The target was a winged helix domain-containing protein from Hymenobacter, similar to conserved virulence factor B. The sequence used may be only one domain of it.

Target sequence: MAQPAPGQRVTVYVYLDETTDRIVATAKWDRFLSEEPFPGQAGDEVKLFIAAETDLGYSAIVNGTHQGLLYYNEVFKPLRLGDTPTGYVRQVRPDGKLDISLQKLGYAEALDAAQVILDALRKANGSLPLSDKSEADDIYRRLGMSKKVFKKALGSLYKQGLVQLLPEQTRLVEGK

The starting binder was a nanobody of 112 residues: EVQLVESGGGLVQAGGSLRLSCVASGITLRGNILAWYRQPPGNERDWVATIRDGLTFYADSVKGRFTVSRDNAKNTLYLQMNSLEPEDTATYYCWDGKYNIWGQGTLVTVSS

Predicted structure:
């Protein structure tokens, strides 16, 4: 991790070394970002540059000024170093670094819940005994989520054509 | 005393161009992270563009139309704005990210 393997993509910052008057590239690009408070807030749309992989997620340069972390559980498609996706500020941490998401707040939560529902449906041979009329305790016991989150995620799955909504159960649509 | 002073704003018709300037005094802009932000009427401040050491970054809404640049000899940051749209109407601020200093802003109004 400290040294890249041959063929591995790395992000470098290119600068003029004032002592030697030579062009230098360094993998320590985070030292060239602003150390001042981020001039934005949670929910802001930002431009990301995916600079590195870490144990927790992708480290990104946010709006060209600040460092952010995009956790792996917030990523639903593979990213590559050098990609420049649009993202959103999830929170400004007390240390001044940013937690980032690829989706607006609220939508990311529904996607996580939707994945849980789909996984549960597949484990149960395509059918769960839960519907929008199920008690909150039953939903929490089976899926580990609130009824509000469940209904929002279920609505998303239905709009995508992935599930059928029945009075006392939810079914996976065949072939999905 | 340390100041950033924007200028070059004004009224322009859609499709037109403006060049904003941000002149620094009391600090040197060379080597600093510099950015333009804008605040549309009644809205929060939005990031527009960033420059450091020749590297530039742009918000999707302005990419291809706006160009940020710096003249170290004049200690001045520029924003060249082309193909202006009414949605570009805002007060534009420059920001020095090394010292966390803001200018007072210059108003750009784009009429249809």
């Amino acid at each position: 991790m400290a040294q890249p393997a041959p063929g591995q993509r790395v992000t470098v910052y290119v600068y003029l070394d004032e002592t030697t008057d030579r062009i230098v590239a360094t993998a320590k690009w985070d030292r060239f970002l602003s150390e001042e408070p981020f001039p934005g807030q949670a929910g802001d749309e930002v431009k990301l540059f995916i600079a590195a992989e870490t144990d927790l997620g992708y480290s990104a340069i946010v709006n060209g000024t600040h460092q952010g972390l995009l956790y792996y559980n917030e990523v639903f498609k593979p990213l590559r170093l050098g990609d420049t996706p649009t993202g959103y500020v999830r929170q400004v941490r007390p240390d001044g670094k940013l937690d980032i998401s690829l989706q607006k707040l609220g939508y990311a939560e529904a996607l996580d819940a939707a994945q849980v529902i789909l996984d549960a449906l597949r484990k149960a041979n395509g059918s769960l005994p839960l519907s929008d009329k199920s008690e909150a305790d039953d939903i929490y016991r089976r899926l580990g989520m609130s009824k509000k989150v469940f209904k929002k995620a279920l609505g998303s799955l239905y709009k995508q054509g992935l599930v059928q909504l029945l009075p006392e159960q939810t079914r996976l649509v065949e072939g999905k | 005393e340390v100041q950033l002073v924007e200028s070059g704003g004004g009224l322009v018709q859609a499709g037109g161009s403006l060049r904003l300037s941000c002149v620094a005094s009391g600090i040197t802009l060379r080597g600093n992270i510099l950015a333009w932000y804008r605040q549309p009427p009644g809205n929060e401040r939005d990031w527009v563009a960033t420059i450091r050491d020749g590297l530039t970054f742009y918000a999707d809404s302005v990419k291809g139309r706006f160009t940020v640049s710096r003249d170290n000899a004049k200690n001045t940051l520029y924003l060249q704005m082309n193909s202006l749209e009414p949605e570009d109407t805002a007060t534009y601020y420059c920001w020095d990210g090394k010292y966390n200093i803001w200018g007072q802003g210059t108003l750009v109004t784009v009429s249809s």

The site combined a helix and the loop after it (target F32 to P39) with strands and a turn around target K47 and N63 to T65. The nanobody met it with its three CDR loops and part of its framework. Numbering runs sequentially along each chain and follows no antibody scheme.

All structures and binding outcomes here were predicted by a model, and none was measured in an assay. Each candidate was built on, and compared with, the best design so far, called the reference.

## Candidate 1: I33A

Once the I33A variant was adopted, the binder was predicted to bind the target far more loosely. In CDR1, I33 had rested against target L33, S34 and T65, whereas the alanine variant could not be placed reliably. Alanine removes most of a branched hydrophobic side chain, and in this setting probably left a gap that nothing else filled.

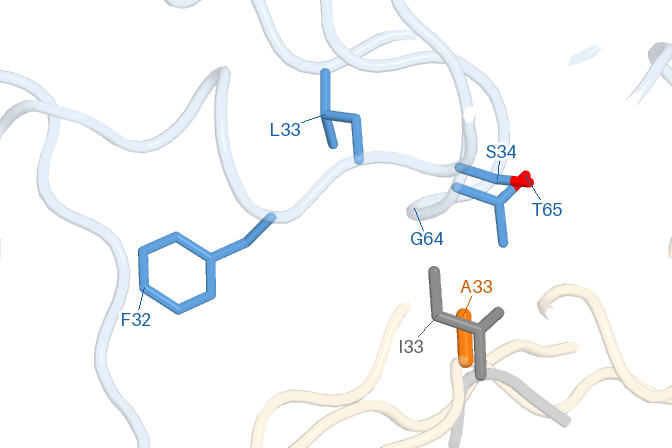
I33A is shown near target F32, L33, S34 and T65, with the old side chain gray, the new one orange and target residues blue. In every panel, a dashed line is a polar contact in that particular model; only those that persist from model to model count as bonds in the text.

## Candidate 2: T50M and L55V

With T50M and L55V, both in CDR2, the predicted hold on the target loosened greatly. T50 had hydrogen-bonded to the backbone of target N63 while lying against G64 and T65, and binder L55 had touched target Y13. No dependable binding arrangement emerged. Methionine is longer than threonine and has no hydroxyl, while valine has less reach than leucine, so either could have been responsible.

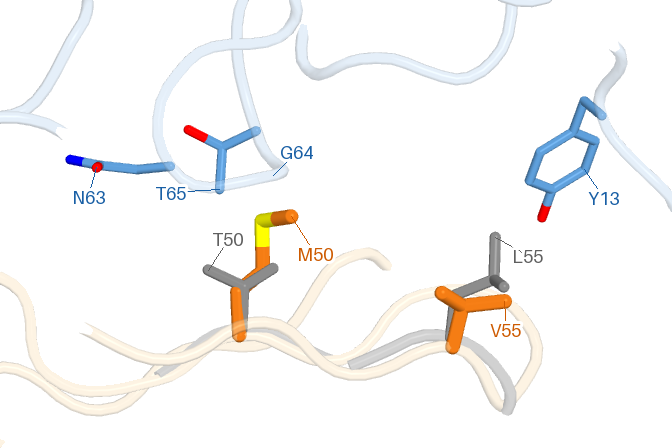
T50M and L55V are overlaid on the earlier pose, with target Y13, N63, G64 and T65.

## Candidate 3: D53N and L55F

Relative to the reference, D53N and L55F made the predicted interaction weaker. Both CDR2 residues had faced target Y13, D53 through a hydrogen bond and L55 through packing. The variant's position on the target was uncertain. Asparagine removes a charge and phenylalanine adds a rigid ring, but their effects could not be separated.

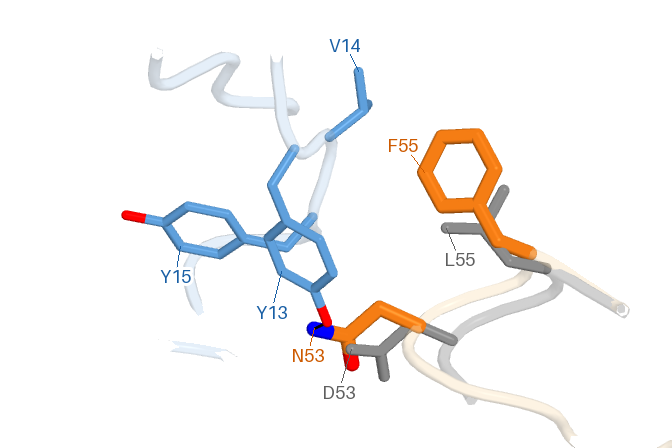
D53N and L55F are shown beside target Y13, V14 and Y15.

## Candidate 4: L55F and W95Y

The variant carrying L55F and W95Y was predicted to bind much more loosely. In CDR3, W95 had lain against target P39 and T65, while binder L55 met target Y13. The model gave no trustworthy complex. Tyrosine offers less flat surface than tryptophan and may have covered the proline poorly, although L55F could have contributed too.

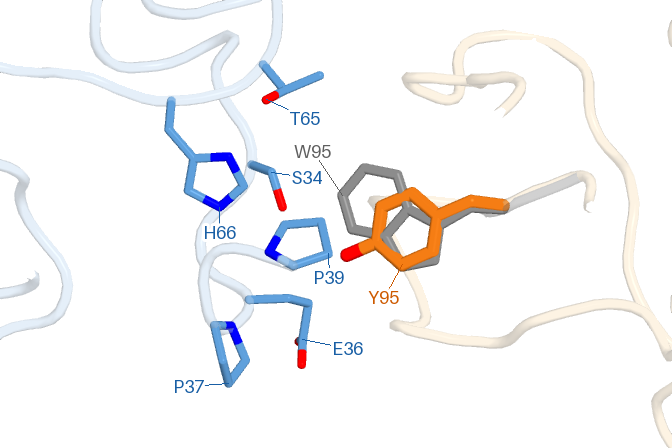
W95Y is overlaid on the earlier pose, near target E36, P39, T65 and H66.

## Candidate 5: T50E

With T50E, the modelled grip loosened sharply. Threonine had fitted against target G64 and T65 and bonded to the N63 backbone, but the glutamate variant had no well-defined placement. A long, charged side chain was probably too large for this close approach, and burying a carboxylate is costly without a partner to replace the surrounding water.

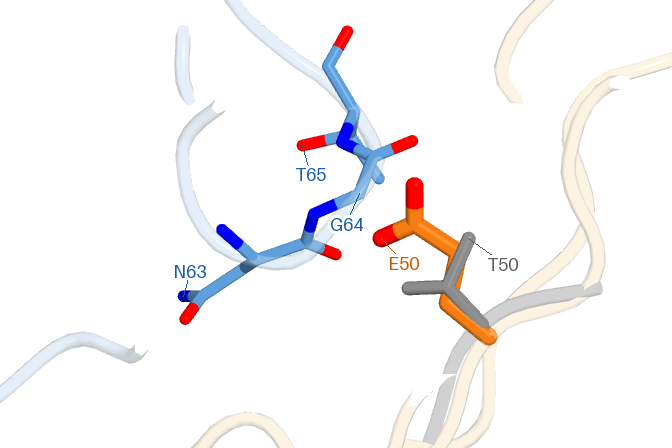
T50E is overlaid on the earlier pose, facing target N63, G64 and T65.

## Candidate 6: T50S

Relative to the reference, T50S made the predicted interaction neither clearly stronger nor weaker. Serine kept the hydrogen bond to the target N63 backbone and the contact with G64, losing only that with T65. This suggested that a small side chain with a hydroxyl mattered more than threonine's methyl group. The starting design remained the reference.

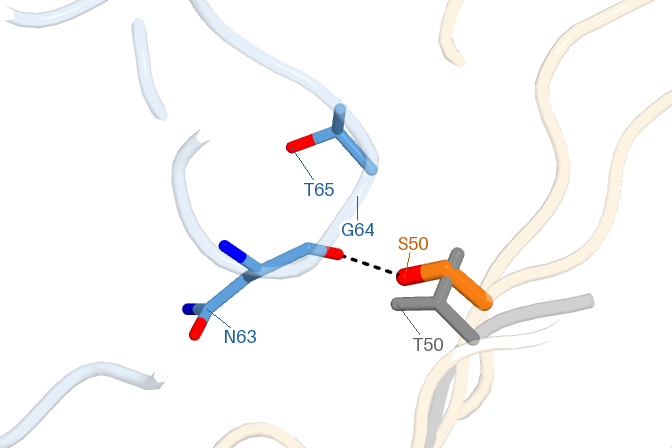
T50S is shown against target N63, G64 and T65.

## Candidate 7: G54T and L55I

Once G54T and L55I were adopted, the binder was predicted to bind more tightly. In CDR2, G54 had lacked a consistent contact, whereas T54 brushed target Y15 and L16. Binder I55 rested on target Y13 as leucine had, although binder D53 lost its hydrogen bond to that tyrosine.

These contacts did little to explain the gain. Both new residues branch close to the backbone and may have steadied the loop. The pair was carried forward as the new reference.

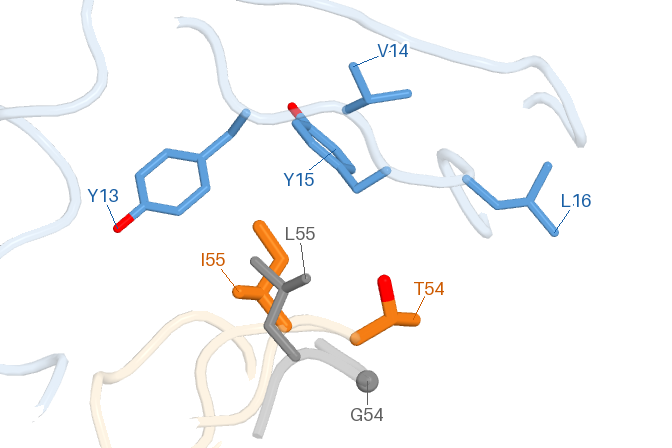
G54T and L55I are shown beside target Y13, Y15 and L16.

## Candidate 8: A35D

With A35D, the predicted hold slackened greatly. A35, at the end of CDR1, had made no lasting contact with the target, and the variant could not be docked with confidence. No lost contact accounted for this. Aspartate may have put a charge in a sheltered space or disturbed the nanobody's own packing.

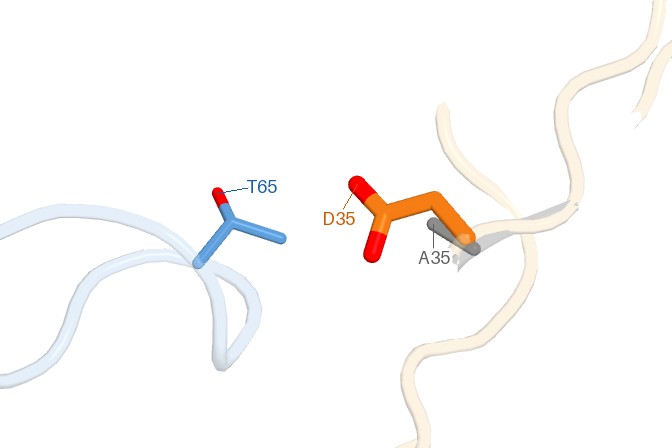
A35D is overlaid on the earlier pose, near target T65.

## Candidate 9: I55R and N100D

Relative to the reference, I55R and N100D made the computed interaction far weaker. Binder I55 had touched target Y13, and N100 in CDR3 had touched target E36. No reliable complex remained. Aspartate would put a negative charge beside that glutamate, while arginine replaces a compact hydrophobic group with a long, charged one. Either was a plausible cause.

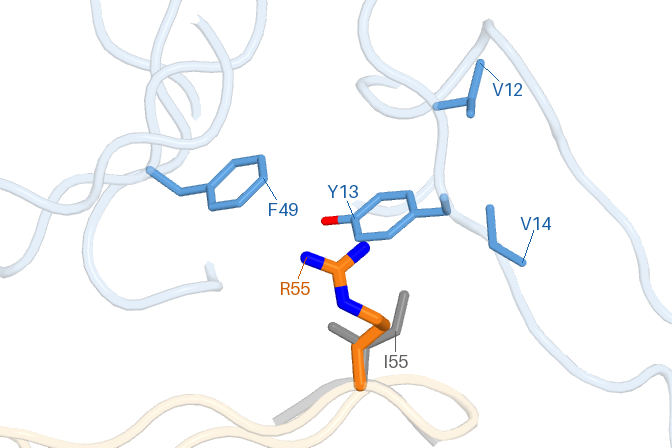
I55R is overlaid on the earlier pose, near target V12, Y13, V14 and F49.

## Candidate 10: R52L

The R52L variant was predicted to bind the target more tightly. In CDR2, R52 had lain against target F32 and hydrogen-bonded to its backbone. Leucine only grazed F32, and framework residue E44 also lost its hydrogen bond to target Q41.

The improvement was therefore not evident from the contacts. A smaller, uncharged side chain may have been easier to accommodate beside the hydrophobic target residues F32 and L33. R52L joined the reference.

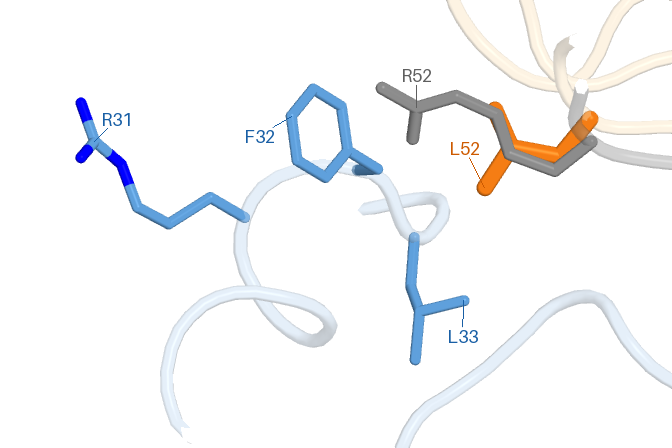
R52L is shown near target R31, F32 and L33.

## Candidate 11: F57T and N100H

With F57T and N100H, the expected hold loosened greatly. In the reference, F57 of CDR2 now sat against target F49, I61 and G64, while binder N100 met target E36. The variant's placement was unresolved. Threonine probably could not cover that hydrophobic patch as an aromatic ring did, but the bulkier histidine may have shared the blame.

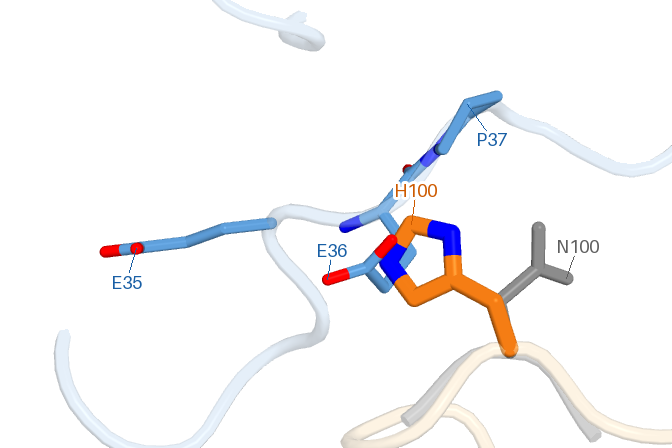
N100H is overlaid on the earlier pose, beside target E35, E36 and P37.

## Candidate 12: N32R and G97A

Relative to the reference, N32R and G97A made the predicted interaction much weaker. Position 32 in CDR1 had no persistent target contact before or after. In CDR3, A97 kept glycine's backbone hydrogen bond to target S34 and added contact with T65, while binder I55 came away from target Y13. These modest shifts did not explain so large a drop. Either mutation may have strained its loop.

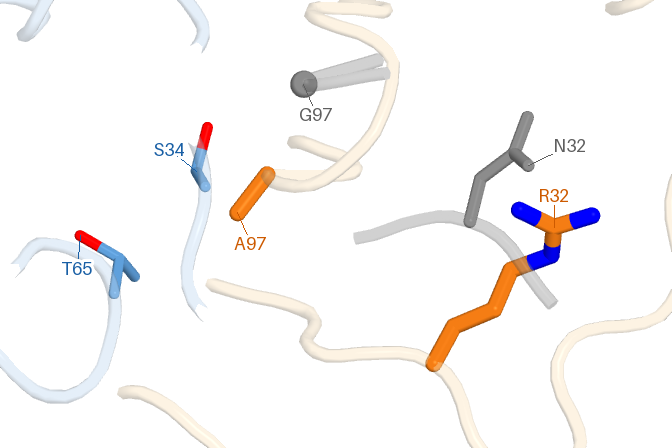
G97A and N32R are shown with target S34 and T65.

## Candidate 13: D53S

Once D53S was adopted, the binder was predicted to bind about as before. Binder D53 had only skimmed target Y13, and serine made similarly faint contact with Y13, Y15 and L16. Elsewhere, binder E44 and N72 gained hydrogen bonds to target Q41 and E18, respectively. Additional hydrogen bonds need not help, since they replace bonds to water. The mutation was not kept.

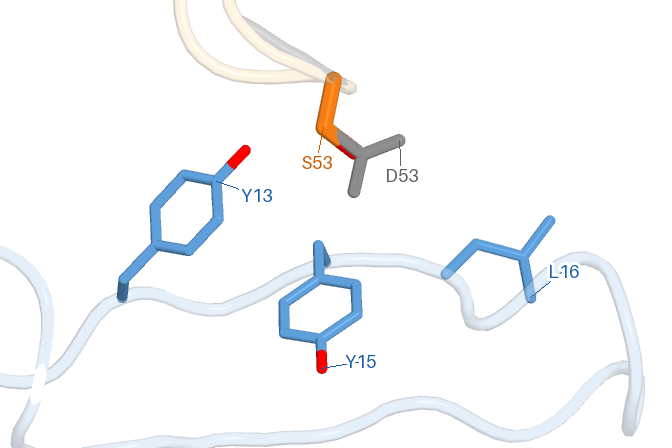
D53S is shown near target Y13, Y15 and L16, with the old binder laid onto the new pose.

## Candidate 14: T50P and K98D

With T50P and K98D, the modelled hold became far looser. Binder T50 had bonded to the target N63 backbone and met G64 and T65, while K98 in CDR3 lightly touched target E36. No convincing complex was found. Proline removes the hydroxyl and constrains the backbone, and aspartate reverses a charge near a glutamate, so both were suspect.

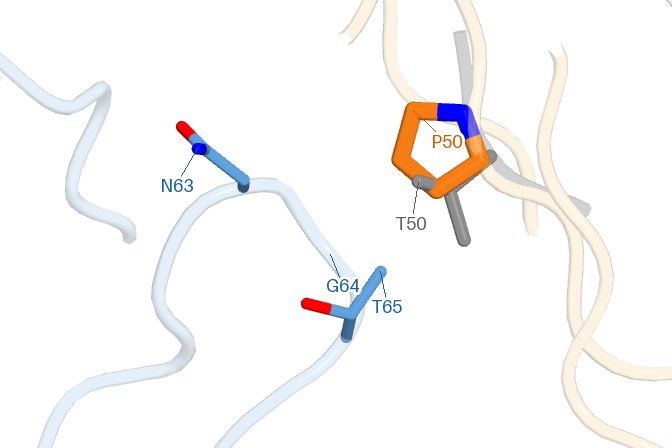
T50P is overlaid on the earlier pose, facing target N63, G64 and T65.

## Candidate 15: W95E

Relative to the reference, W95E made the predicted interaction far weaker. The binder's tryptophan had spanned target P39, T65 and H66, and the glutamate variant could not be positioned with any certainty. Together with the earlier candidate containing W95Y, this suggested that the surface suited a broad, largely nonpolar ring system.

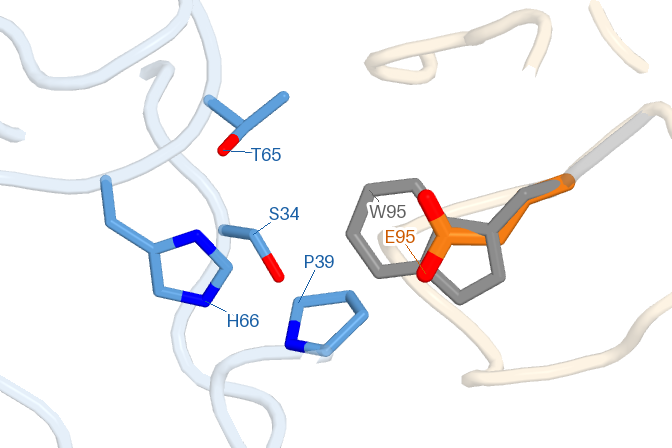
W95E is overlaid on the earlier pose, near target S34, P39, T65 and H66.

## Candidate 16: G31N and I33A

The variant carrying G31N and I33A in CDR1 was predicted to bind more tightly. Binder G31 had made no regular contact, whereas N31 rested on target F32. Binder I33 had touched target F32, L33 and T65. Its replacement kept T65 and formed a backbone-to-backbone hydrogen bond with F32. Binder L52 and D53 gained packing against target L33 and F32, respectively, while binder I55 left target Y13.

Alanine may have let the backbones approach while neighbors took over the packing. I33A alone had fared badly in the starting design, so its effect apparently depended on G31N, the intervening CDR2 mutations, or both. The pair entered the reference.

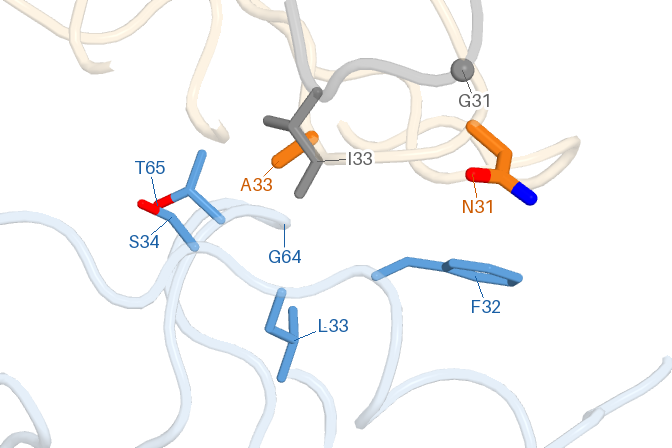
I33A and G31N are shown with target F32, L33, S34 and T65.

## Candidate 17: A33S

With A33S, the predicted hold on the target loosened. Binder A33 had bonded to the backbone of target F32 and nestled against T65, whereas serine made only glancing contact with F32, S34, G64 and T65. A hydroxyl without a good partner probably disturbed this close fit, so alanine stayed.

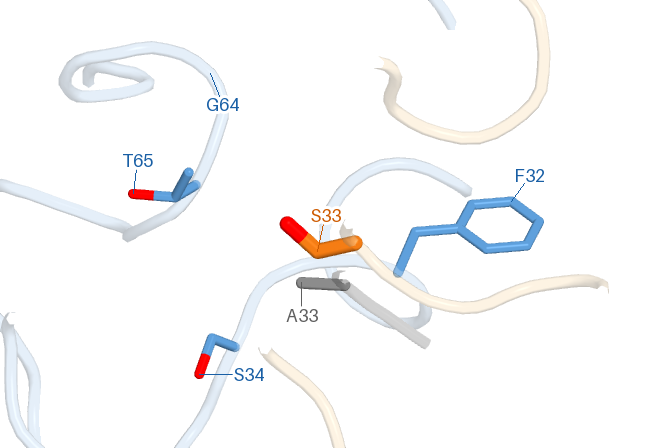
A33S is shown near target F32, S34, G64 and T65.

Candidate 16 was the best design overall, carrying G31N, I33A, R52L, G54T and L55I. It had a confidently modelled interface and was predicted to bind far better than the starting nanobody.

Final sequence: EVQLVESGGGLVQAGGSLRLSCVASGITLRNNALAWYRQPPGNERDWVATILDTITFYADSVKGRFTVSRDNAKNTLYLQMNSLEPEDTATYYCWDGKYNIWGQGTLVTVSS

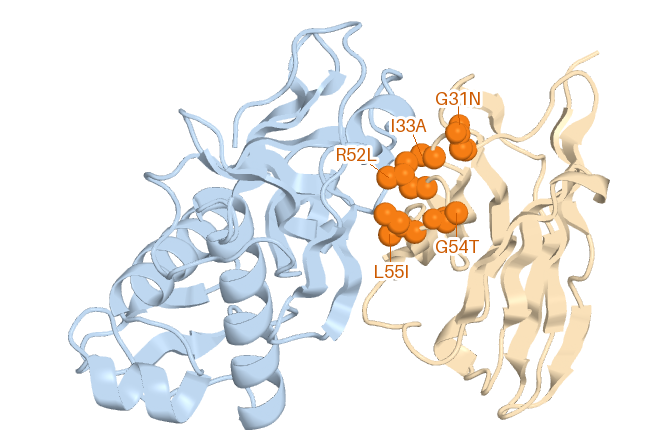
The final complex shows the target in pale blue and the binder in pale orange, with side chains that differ from the start as orange spheres.

The predictions favored close packing around target F32 and L33. Leucine was preferred to arginine at binder position 52, and N31 with A33 worked as a pair once CDR2 had changed. In the final model, binder D53 also touched target F32 and formed a salt bridge with K28. Binder T54 and I55 had helped together, although neither remained a steady contact.

At target N63 to T65, the predictions favored a small hydroxyl-bearing residue, threonine or serine, at binder position 50. Large aromatics covered the surfaces on either side, with binder F57 on target F49, I61 and G64, and binder W95 on target P39, T65 and H66. Binder G97 bonded to target S34 through its backbone, and binder N100 lay against target E36. The framework, untested at these positions, placed Y37 and W102 on target P39, W47 on target K47 and N63, and D60 in a salt bridge with target K47.

The clearest things to avoid were acidic side chains at binder positions 35, 50 and 95, serine at 33, and alanine at 33 without supporting changes. Shrinking F57 or adding negative charge near target E36 also looked unfavorable in the predictions, though that evidence came only from paired mutations.